User: How can a binder suit a surface where acidic and basic side chains sit side by side, among aromatic rings that need nonpolar cover? The target is an Acidobacteriota transcriptional regulator containing an XRE-family HTH domain.

Target: MTGAELKHARLTVRWTQQQAAHRLGVTQAYLSMVERGSRPVSAELTAKVVEVFQISPTALPLGPYRFRALDEKQFKEALGALAYAGFSYLRGGERMNPADLLLQALDSEDLDARVAEALPWLPVAFPQMDWVWLTRNAKLHDRQNRLAYVVHVASQVAERKGDRALAASLASRVQELERSRLAQEDTLCSERITKAERRWLATNRPEAAEHWNLLTNLSVNHLDHAFH

Starting 85-residue minibinder: MSKKEIVNKADLKESNMAIDGKSATTQMAMGRLKLADPEEKKKILKEALKYLNDHKIMVKAFGLYTPEIKKKFKKMIKELKKLAS

Structure prediction before any mutation:
């Protein structure tokens, strides 16, 4: 383990050096030297880091939701930091709570196409995310239709993986959003939709996308690569 | 399999779907280009080429950019440009 890897792990759980040093049983000054490469990461420190930093991303603190307008690089790096395979070659991403990352993406005007294709992975990988926080804040920002469709696709991925319990759990989350379904037509984070895009999607969108009033063609058939 | 081997295999499969016209984005780009006016065609093509270039960067980063894969990228780009002409 390198000092840079240790720093990345600390930032993933959003701890200051002081907070991490306390939990690791070292001084903040020592941790600072290790992180910048002035001291090696010992085998003993490595073992402690593995023990201490086994905190699930779903346990990271969630405050009041605030839209942060993450750019394409930030989204890709954050997904990579959560171990999404399609962006795992990227380093240095902020380790975010998966519910916050998902809502940041769903609240975006024009999301990168590969980031949008990745969104159903978050509910599959992190089924224990804070659904109360996520659902409440999605509704407050009129994103419940986007959320419900993404979770519906995630439930289909779980079904294809043979994980019936996960598929049923995710389907239940979609059902909870049904009473809040908006009649207003929306996109899946693509507000620059053209007339050609609208015409094509009107005849090619999945039945579930039509139900959630979303102009998207994204379906489980496009996601086989990400969930094996 | 090692974590690296699993990731490389999954990432190549994602890119193959894109260059074989089986990703959501490639299918939508191809379908839209058939319906678009000239102004829309420019925007759709630009976005599709960006998406394909992002896949190319990933495949190169994993060391999987073979002559065969390069040929597939060229073929898909050519097809999109033809639809946009």
């Amino acid at each position: 383990m390198t000092g840079a890897e240790l720093k990345h792990a600390r930032l993933t759980v959003r701890w200051t050096q002081q907070q991490a040093a306390h939990r690791l049983g070292v001084t903040q000054a020592y941790l600072s030297m290790v992180e910048r490469g002035s001291r090696p990461v010992s085998a003993e420190l490595t073992a402690k880091v593995v023990e201490v930093f086994q905190i699930s991303p779903t346990a990271l603190p969630l405050g009041p939701y605030r839209f942060r307008a993450l750019d394409e690089k930030q989204f890709k790096e954050a997904l990579g930091a959560l171990a999404y395979a399609g962006f795992s070659y990227l380093r240095g991403g902020e380790r975010m709570n998966p519910a916050d990352l998902l809502l940041q993406a769903l609240d975006s005007e024009d999301l990168d196409a590969r980031v949008a294709e990745a969104l159903p992975w978050l509910p599959v990988a992190f089924p224990q995310m804070d659904w109360v926080w996520l659902t409440r804040n999605a509704k407050l920002h009129d994103r419940q239709n986007r959320l419900a469709y993404v979770v519906h696709v995630a439930s289909q991925v779980a079904e294809r993986k043979g994980d019936r319990a996960l598929a049923a759990s995710l389907a239940s989350r979609v059902q909870e959003l049904e009473r809040s379904r908006l009649a207003q037509e929306d996109t899946l984070c693509s507000e620059r939709i053209t007339k050609a895009e609208r015409r094509w999607l009107a005849t090619n969108r999945p039945e579930a996308a039509e139900h959630w009033n979303l102009l998207t063609n994204l379906s489980v058939n496009h996601l086989d690569h990400a969930f094996h | 399999m090692s974590k690296k081997e699993i990731v490389n295999k999954a990432d190549l499969k994602e890119s193959n779907m894109a260059i074989d016209g089986k990703s959501a984005t490639t299918q939508m780009a191809m379908g839209r280009l058939k319906l678009a006016d000239p102004e829309e065609k420019k925007k759709i093509l630009k976005e599709a080429l960006k998406y394909l270039n992002d896949h190319k960067i990933m495949v190169k980063a994993f060391g999987l950019y073979t002559p065969e894969i390069k040929k597939k990228f060229k073929k898909m780009i050519k097809e999109l440009k033809k639809l946009a002409s």

Model: It has to match charge and shape together. All structures and binding effects here are computed predictions, not measurements.

User: True or false: relative to the start, mutating binder aspartate 11 to histidine and histidine 55 to tryptophan would favor binding.

Model: False; predicted binding falls sharply. Originally, Asp11 in helix 1 hydrogen-bonds to the target's Gly86 backbone, and His55 in helix 3 rests against target Arg114. The mutant cannot be placed reliably, so the start remains the current lead.

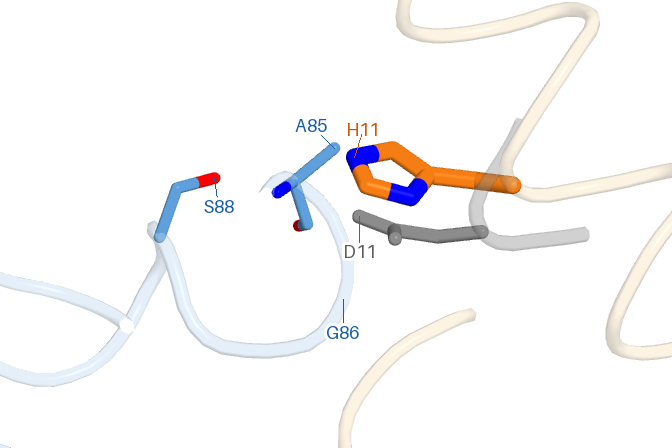
Aspartate 11 to histidine near target Ala85, Gly86 and Ser88, with the old side chain gray, the new orange and target residues blue. Each close-up shows one of several predicted models, with close polar atoms joined by dashes; the description keeps to bonds found in a majority of the models.

User: Does changing alanine 36 to tryptophan and methionine 58 to isoleucine leave less affinity?

Model: Yes, far less is predicted. Loop residue Ala36 only grazes target Ala196 and Arg199, while Met58 in helix 3 lies against target Gly86, Tyr89 and Arg114. Bulk or branching may spoil the fit, but no dependable complex emerges.

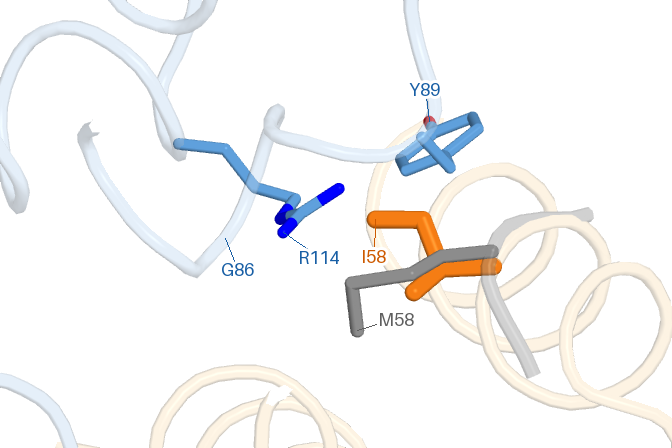
Methionine 58 to isoleucine, overlaid on the earlier pose, near target Gly86, Tyr89 and Arg114.

User: Would alanine 24 to tyrosine with alanine 61 to tyrosine bind better or worse?

Model: Much worse, as modelled. Ala24 in helix 2 nestles against target Leu218 and His222, with a backbone hydrogen bond to Asn217; Ala61 meets target Tyr89. Large rings may not fit, though their placement is uncertain.

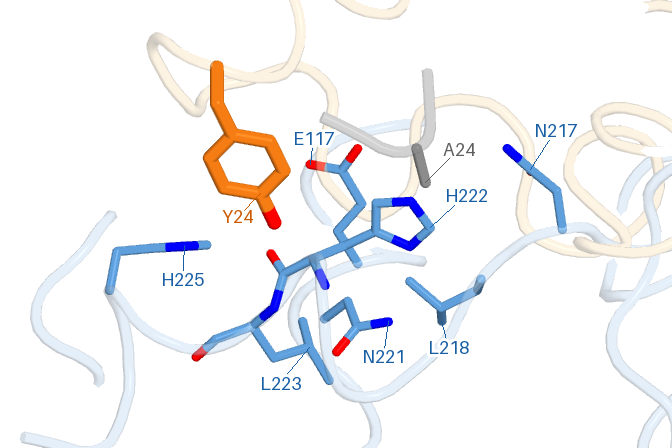
Alanine 24 to tyrosine, overlaid on the earlier pose, near target Asn217, Leu218 and His222.

User: Characterize the effect of lysine 43 to glutamine with tyrosine 51 to serine.

Model: Strongly unfavorable: predicted binding suffers. In helix 3, Lys43 hydrogen-bonds to the target's Arg192 backbone, and Tyr51 covers target Ala113, Arg114 and Glu117, hydrogen-bonding to the last. Serine probably cannot span that patch, but the mutant's geometry is unresolved.

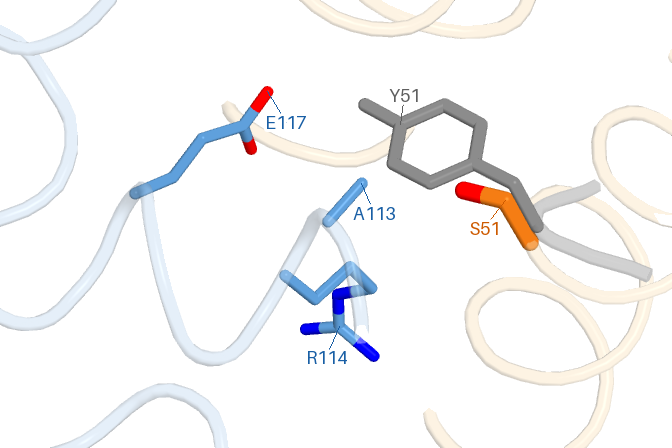
Tyrosine 51 to serine beside target Ala113, Arg114 and Glu117.

User: If glycine 31 to tyrosine and histidine 55 to glutamine were the only differences, would binding remain the same?

Model: No, it is expected to drop steeply. Gly31 in helix 2 skims target Trp200, where tyrosine might crowd, and glutamine may not reproduce His55's packing on target Arg114. Without a trustworthy arrangement, neither explanation is settled.

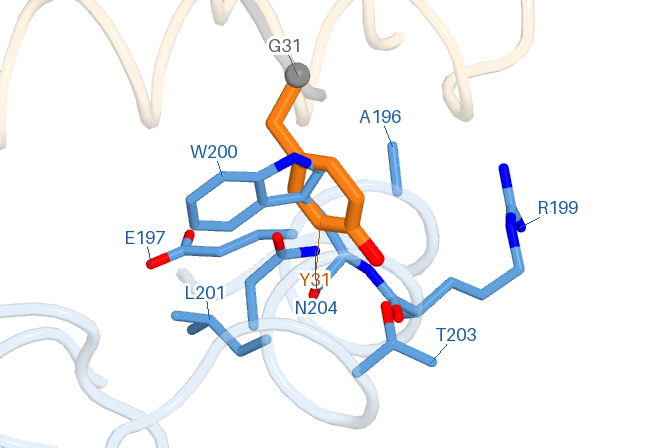
Glycine 31 to tyrosine, overlaid on the earlier pose, near target Trp200 and its neighbors.

User: Is glutamine 27 to serine with tyrosine 51 to asparagine an upgrade?

Model: No, a large predicted downgrade, with no convincing docking. Shorter side chains probably forfeit Gln27's hydrogen bond to target His222 and Tyr51's ring packing. The start is still the current lead.

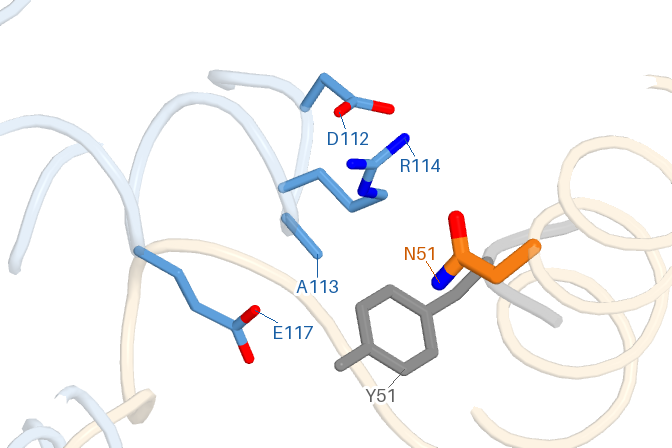
Tyrosine 51 to asparagine, overlaid on the earlier pose, near target Ala113, Arg114 and Glu117.

User: True or false: glutamate 14 to lysine with arginine 32 to valine would favor binding.

Model: True; predicted binding improves greatly, making this the current lead. In helix 1, Lys14 gives up a salt bridge to target Arg114 but hydrogen-bonds to target Tyr84 and touches Ala226. In helix 2, Val32 keeps contact with target Ala196 and Glu197 and adds Trp200, while binder Lys43 takes over Arg32's salt bridge to Glu197. A shorter residue may seat better here, though neither mutation is tested alone.

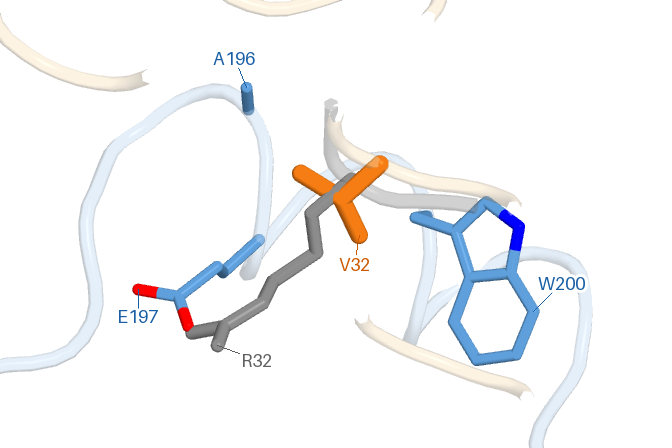
Arginine 32 to valine beside target Ala196, Glu197 and Trp200.

User: Does methionine 28 to arginine with leucine 35 to glutamine retain less affinity than the current lead?

Model: No, predicted affinity is similar, so the lead stays. Arg28 preserves methionine's packing on target Trp200 and Leu201 and adds a salt bridge to Glu197. Gln35 largely loses leucine's contact with Trp200, perhaps cancelling any gain.

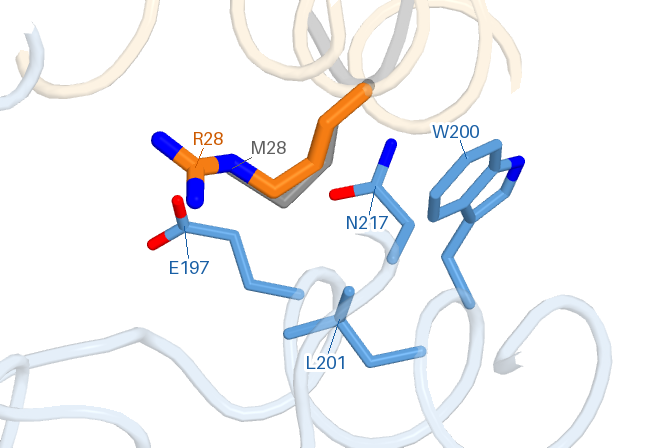
Methionine 28 to arginine near target Glu197, Trp200 and Leu201.

User: Would isoleucine 6 to methionine with alanine 10 to glutamate bind better or worse?

Model: Neither; computed binding is about the same. Both helix 1 positions lose their packing on target His228, suggesting that this contact contributes little. Neither mutation is kept.

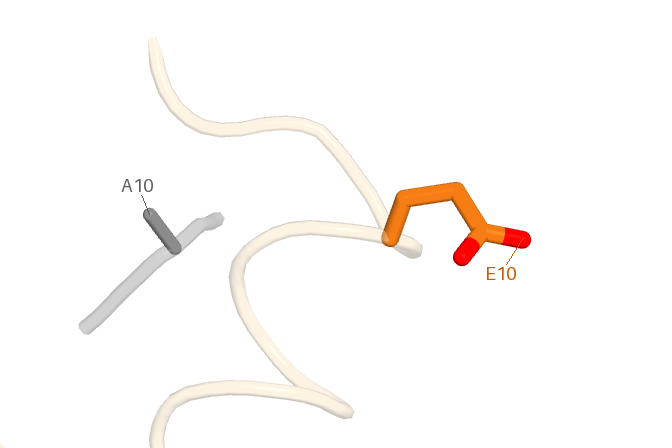
Alanine 10 to glutamate, with the old binder overlaid on the new pose and no target residue close enough to draw.

User: Characterize aspartate 54 to tryptophan with methionine 58 to leucine.

Model: Very unfavorable for predicted binding. Trp54 reaches target Phe87 and hydrogen-bonds to Tyr89, but loses aspartate's salt bridge to target Lys76. Leu58 still meets target Gly86 and Tyr89. Binder Lys43's bridge to target Glu197 also disappears, so lost charge pairing may outweigh the new packing.

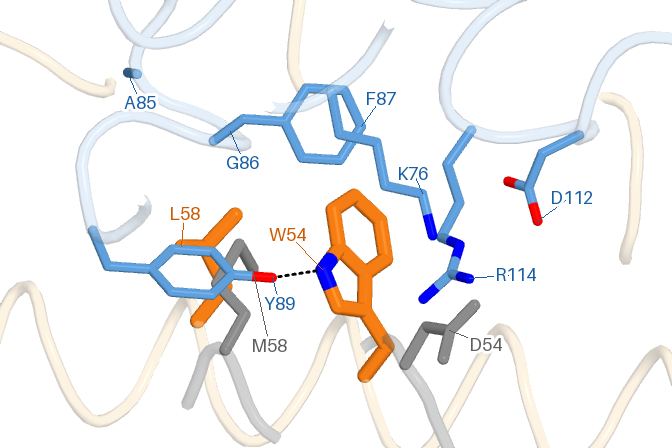
Aspartate 54 to tryptophan and methionine 58 to leucine near target Lys76, Phe87, Tyr89 and Arg114.

User: With only aspartate 11 to valine and lysine 14 to glutamate changed, would binding stay the same?

Model: No, it is predicted to increase, and this mutant becomes the current lead. Glu14 trades lysine's contacts for the restored salt bridge to target Arg114, which binder Asp54 now also pairs with. Val11 only brushes target Ala85, where aspartate packed. Charge pairing plausibly helps despite nearby target Glu117, but the mutations' effects are not separated.

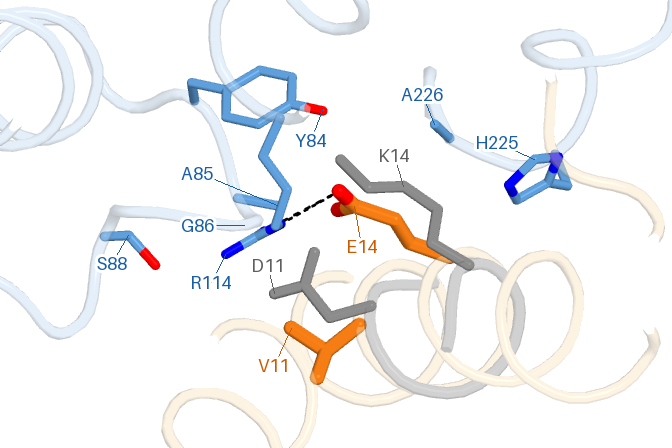
Lysine 14 to glutamate and aspartate 11 to valine near target Tyr84, Ala85 and Arg114.

User: Is lysine 22 to alanine with lysine 50 to leucine an upgrade?

Model: No, it is modelled as a severe downgrade. Neither replacement holds a target contact. Loop residue Lys22 scarcely reaches target His222, whereas Lys50 in helix 3 bridges target Glu72 and Asp112, making its charge the likelier loss.

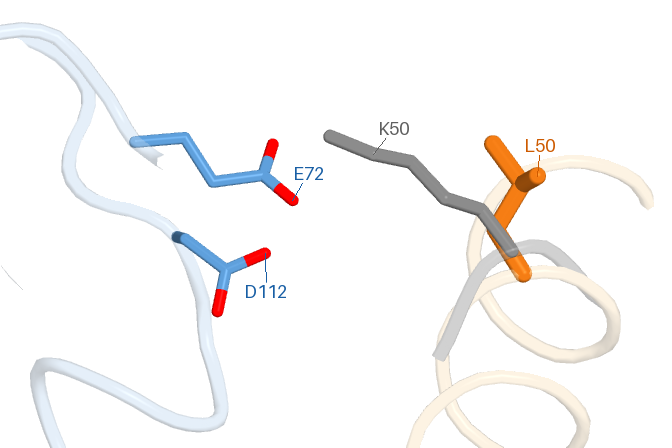
Lysine 50 to leucine near target Glu72 and Asp112.

User: True or false: alanine 10 to threonine with valine 32 to asparagine would favor binding.

Model: False; predicted binding is essentially unaffected, and the lead stands. Thr10 firms up contact with target Ala85 and His225. Asn32 still meets target Trp200 and hydrogen-bonds to the Glu197 backbone, suggesting that position 32 need not be nonpolar.

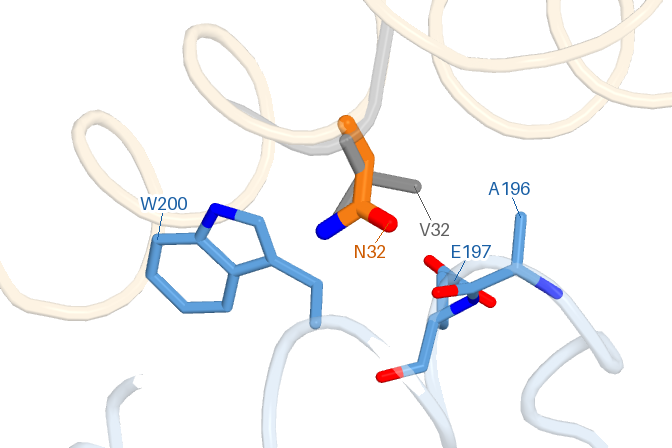
Valine 32 to asparagine beside target Ala196, Glu197 and Trp200.

User: Does isoleucine 6 to leucine with glutamate 40 to aspartate retain less affinity?

Model: No, about the same is expected. Leu6 still touches target His228. In helix 3, the shorter Asp40 stays against target Thr194 but loses hydrogen bonds to it and to the Lys195 and Ala196 backbone. Water may compensate. Neither mutation carries forward.

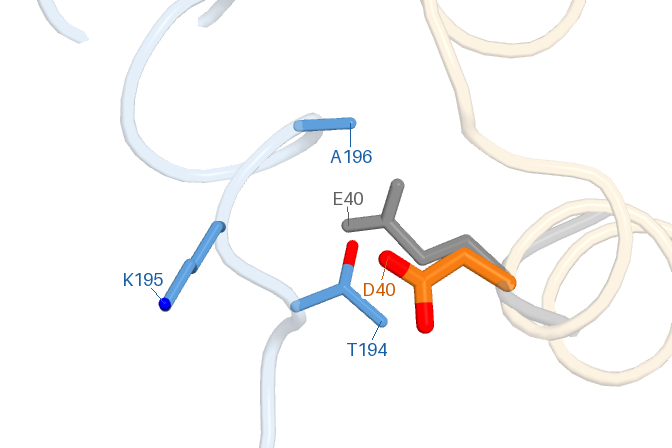
Glutamate 40 to aspartate near target Thr194, Lys195 and Ala196.

User: Would lysine 13 to arginine with glutamate 40 to isoleucine bind better or worse?

Model: Neither, by prediction, so the lead holds. Arg13 keeps contact with target His225 and adds a hydrogen bond to His228. Ile40 retains only the packing on target Thr194, again suggesting that glutamate's hydrogen bonds are dispensable.

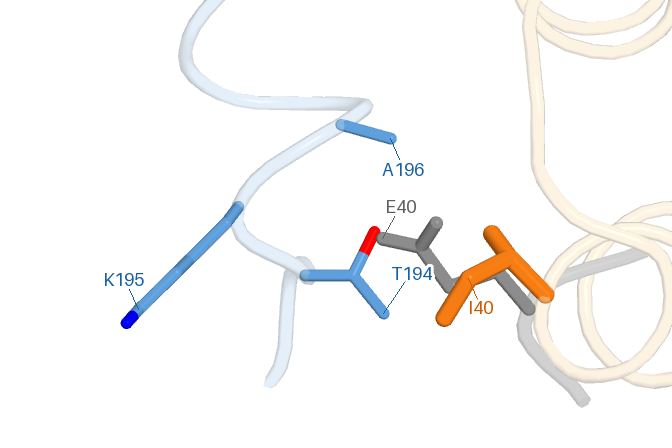
Glutamate 40 to isoleucine near target Thr194, Lys195 and Ala196.

User: Characterize alanine 10 to methionine with lysine 43 to arginine.

Model: Neutral: computed binding hardly moves, and neither is kept. Met10 leans on target Ala85, which alanine only grazes. Arg43 preserves lysine's bonds to target Glu197 and the Arg192 backbone, so either cation seems to serve.

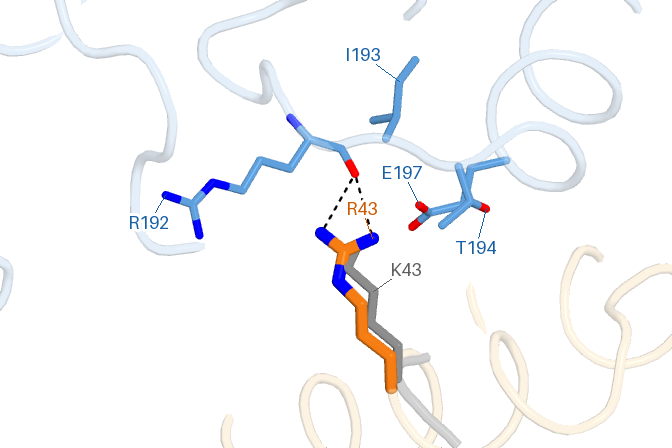
Lysine 43 to arginine near target Arg192, Thr194 and Glu197.

User: If glutamine 27 to threonine and phenylalanine 62 to leucine were the only differences, would binding remain the same?

Model: Yes, roughly, as predicted, leaving the lead unchanged. Thr27 exchanges a hydrogen bond to target His222 for packing on Trp200. Leu62 covers target Tyr89 as phenylalanine does, so a ring appears optional.

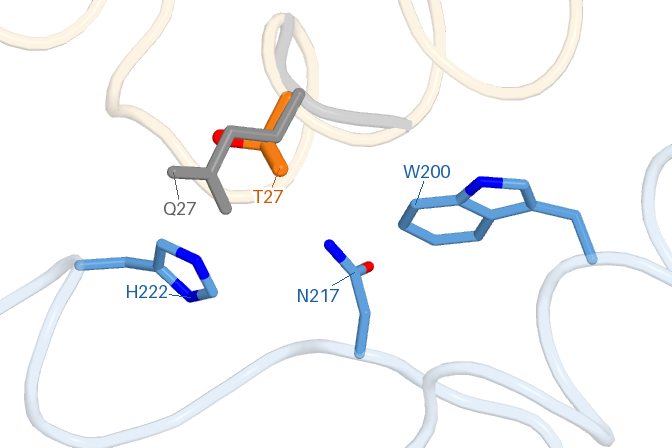
Glutamine 27 to threonine near target Trp200, Asn217 and His222.

User: Which design comes out best, and what does this target want?

Model: The best carries aspartate 11 to valine and arginine 32 to valine, with Glu14 restored, and is predicted to bind far better than the start.

Sequence: MSKKEIVNKAVLKESNMAIDGKSATTQMAMGVLKLADPEEKKKILKEALKYLNDHKIMVKAFGLYTPEIKKKFKKMIKELKKLAS

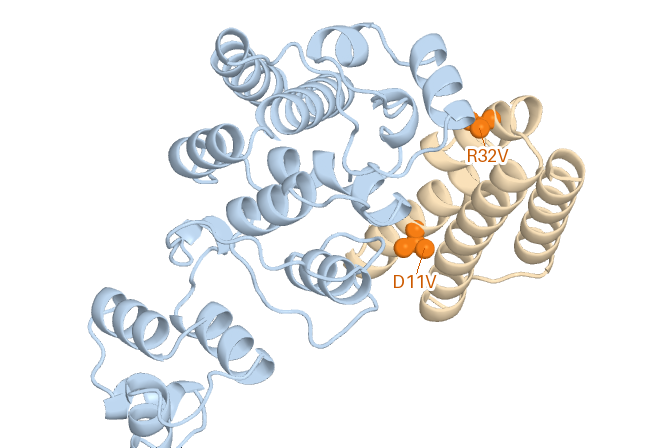
The final complex, with the target pale blue, the binder pale orange and side chains differing from the start as orange spheres.

The predictions favor locally matched charges: binder Glu14 and Asp54 around target Arg114, Asp54 also against target Lys76, Lys50 by target Glu72 and Asp112, and a cation at 43 for target Glu197. They also favor compact valine or asparagine at 32, a long side chain at 28 across target Trp200 and Leu201, Tyr51 over target Ala113, Arg114 and Glu117, and nonpolar residues at 58 and 62 against target Tyr89. Binder positions 6, 10 and 40 look tolerant.

They disfavor shrinking Tyr51, removing the charges at 50 or 54, and putting large rings at small positions such as 24, 31, 36 and 61. Because the mutations come in pairs, each single-position preference remains an inference.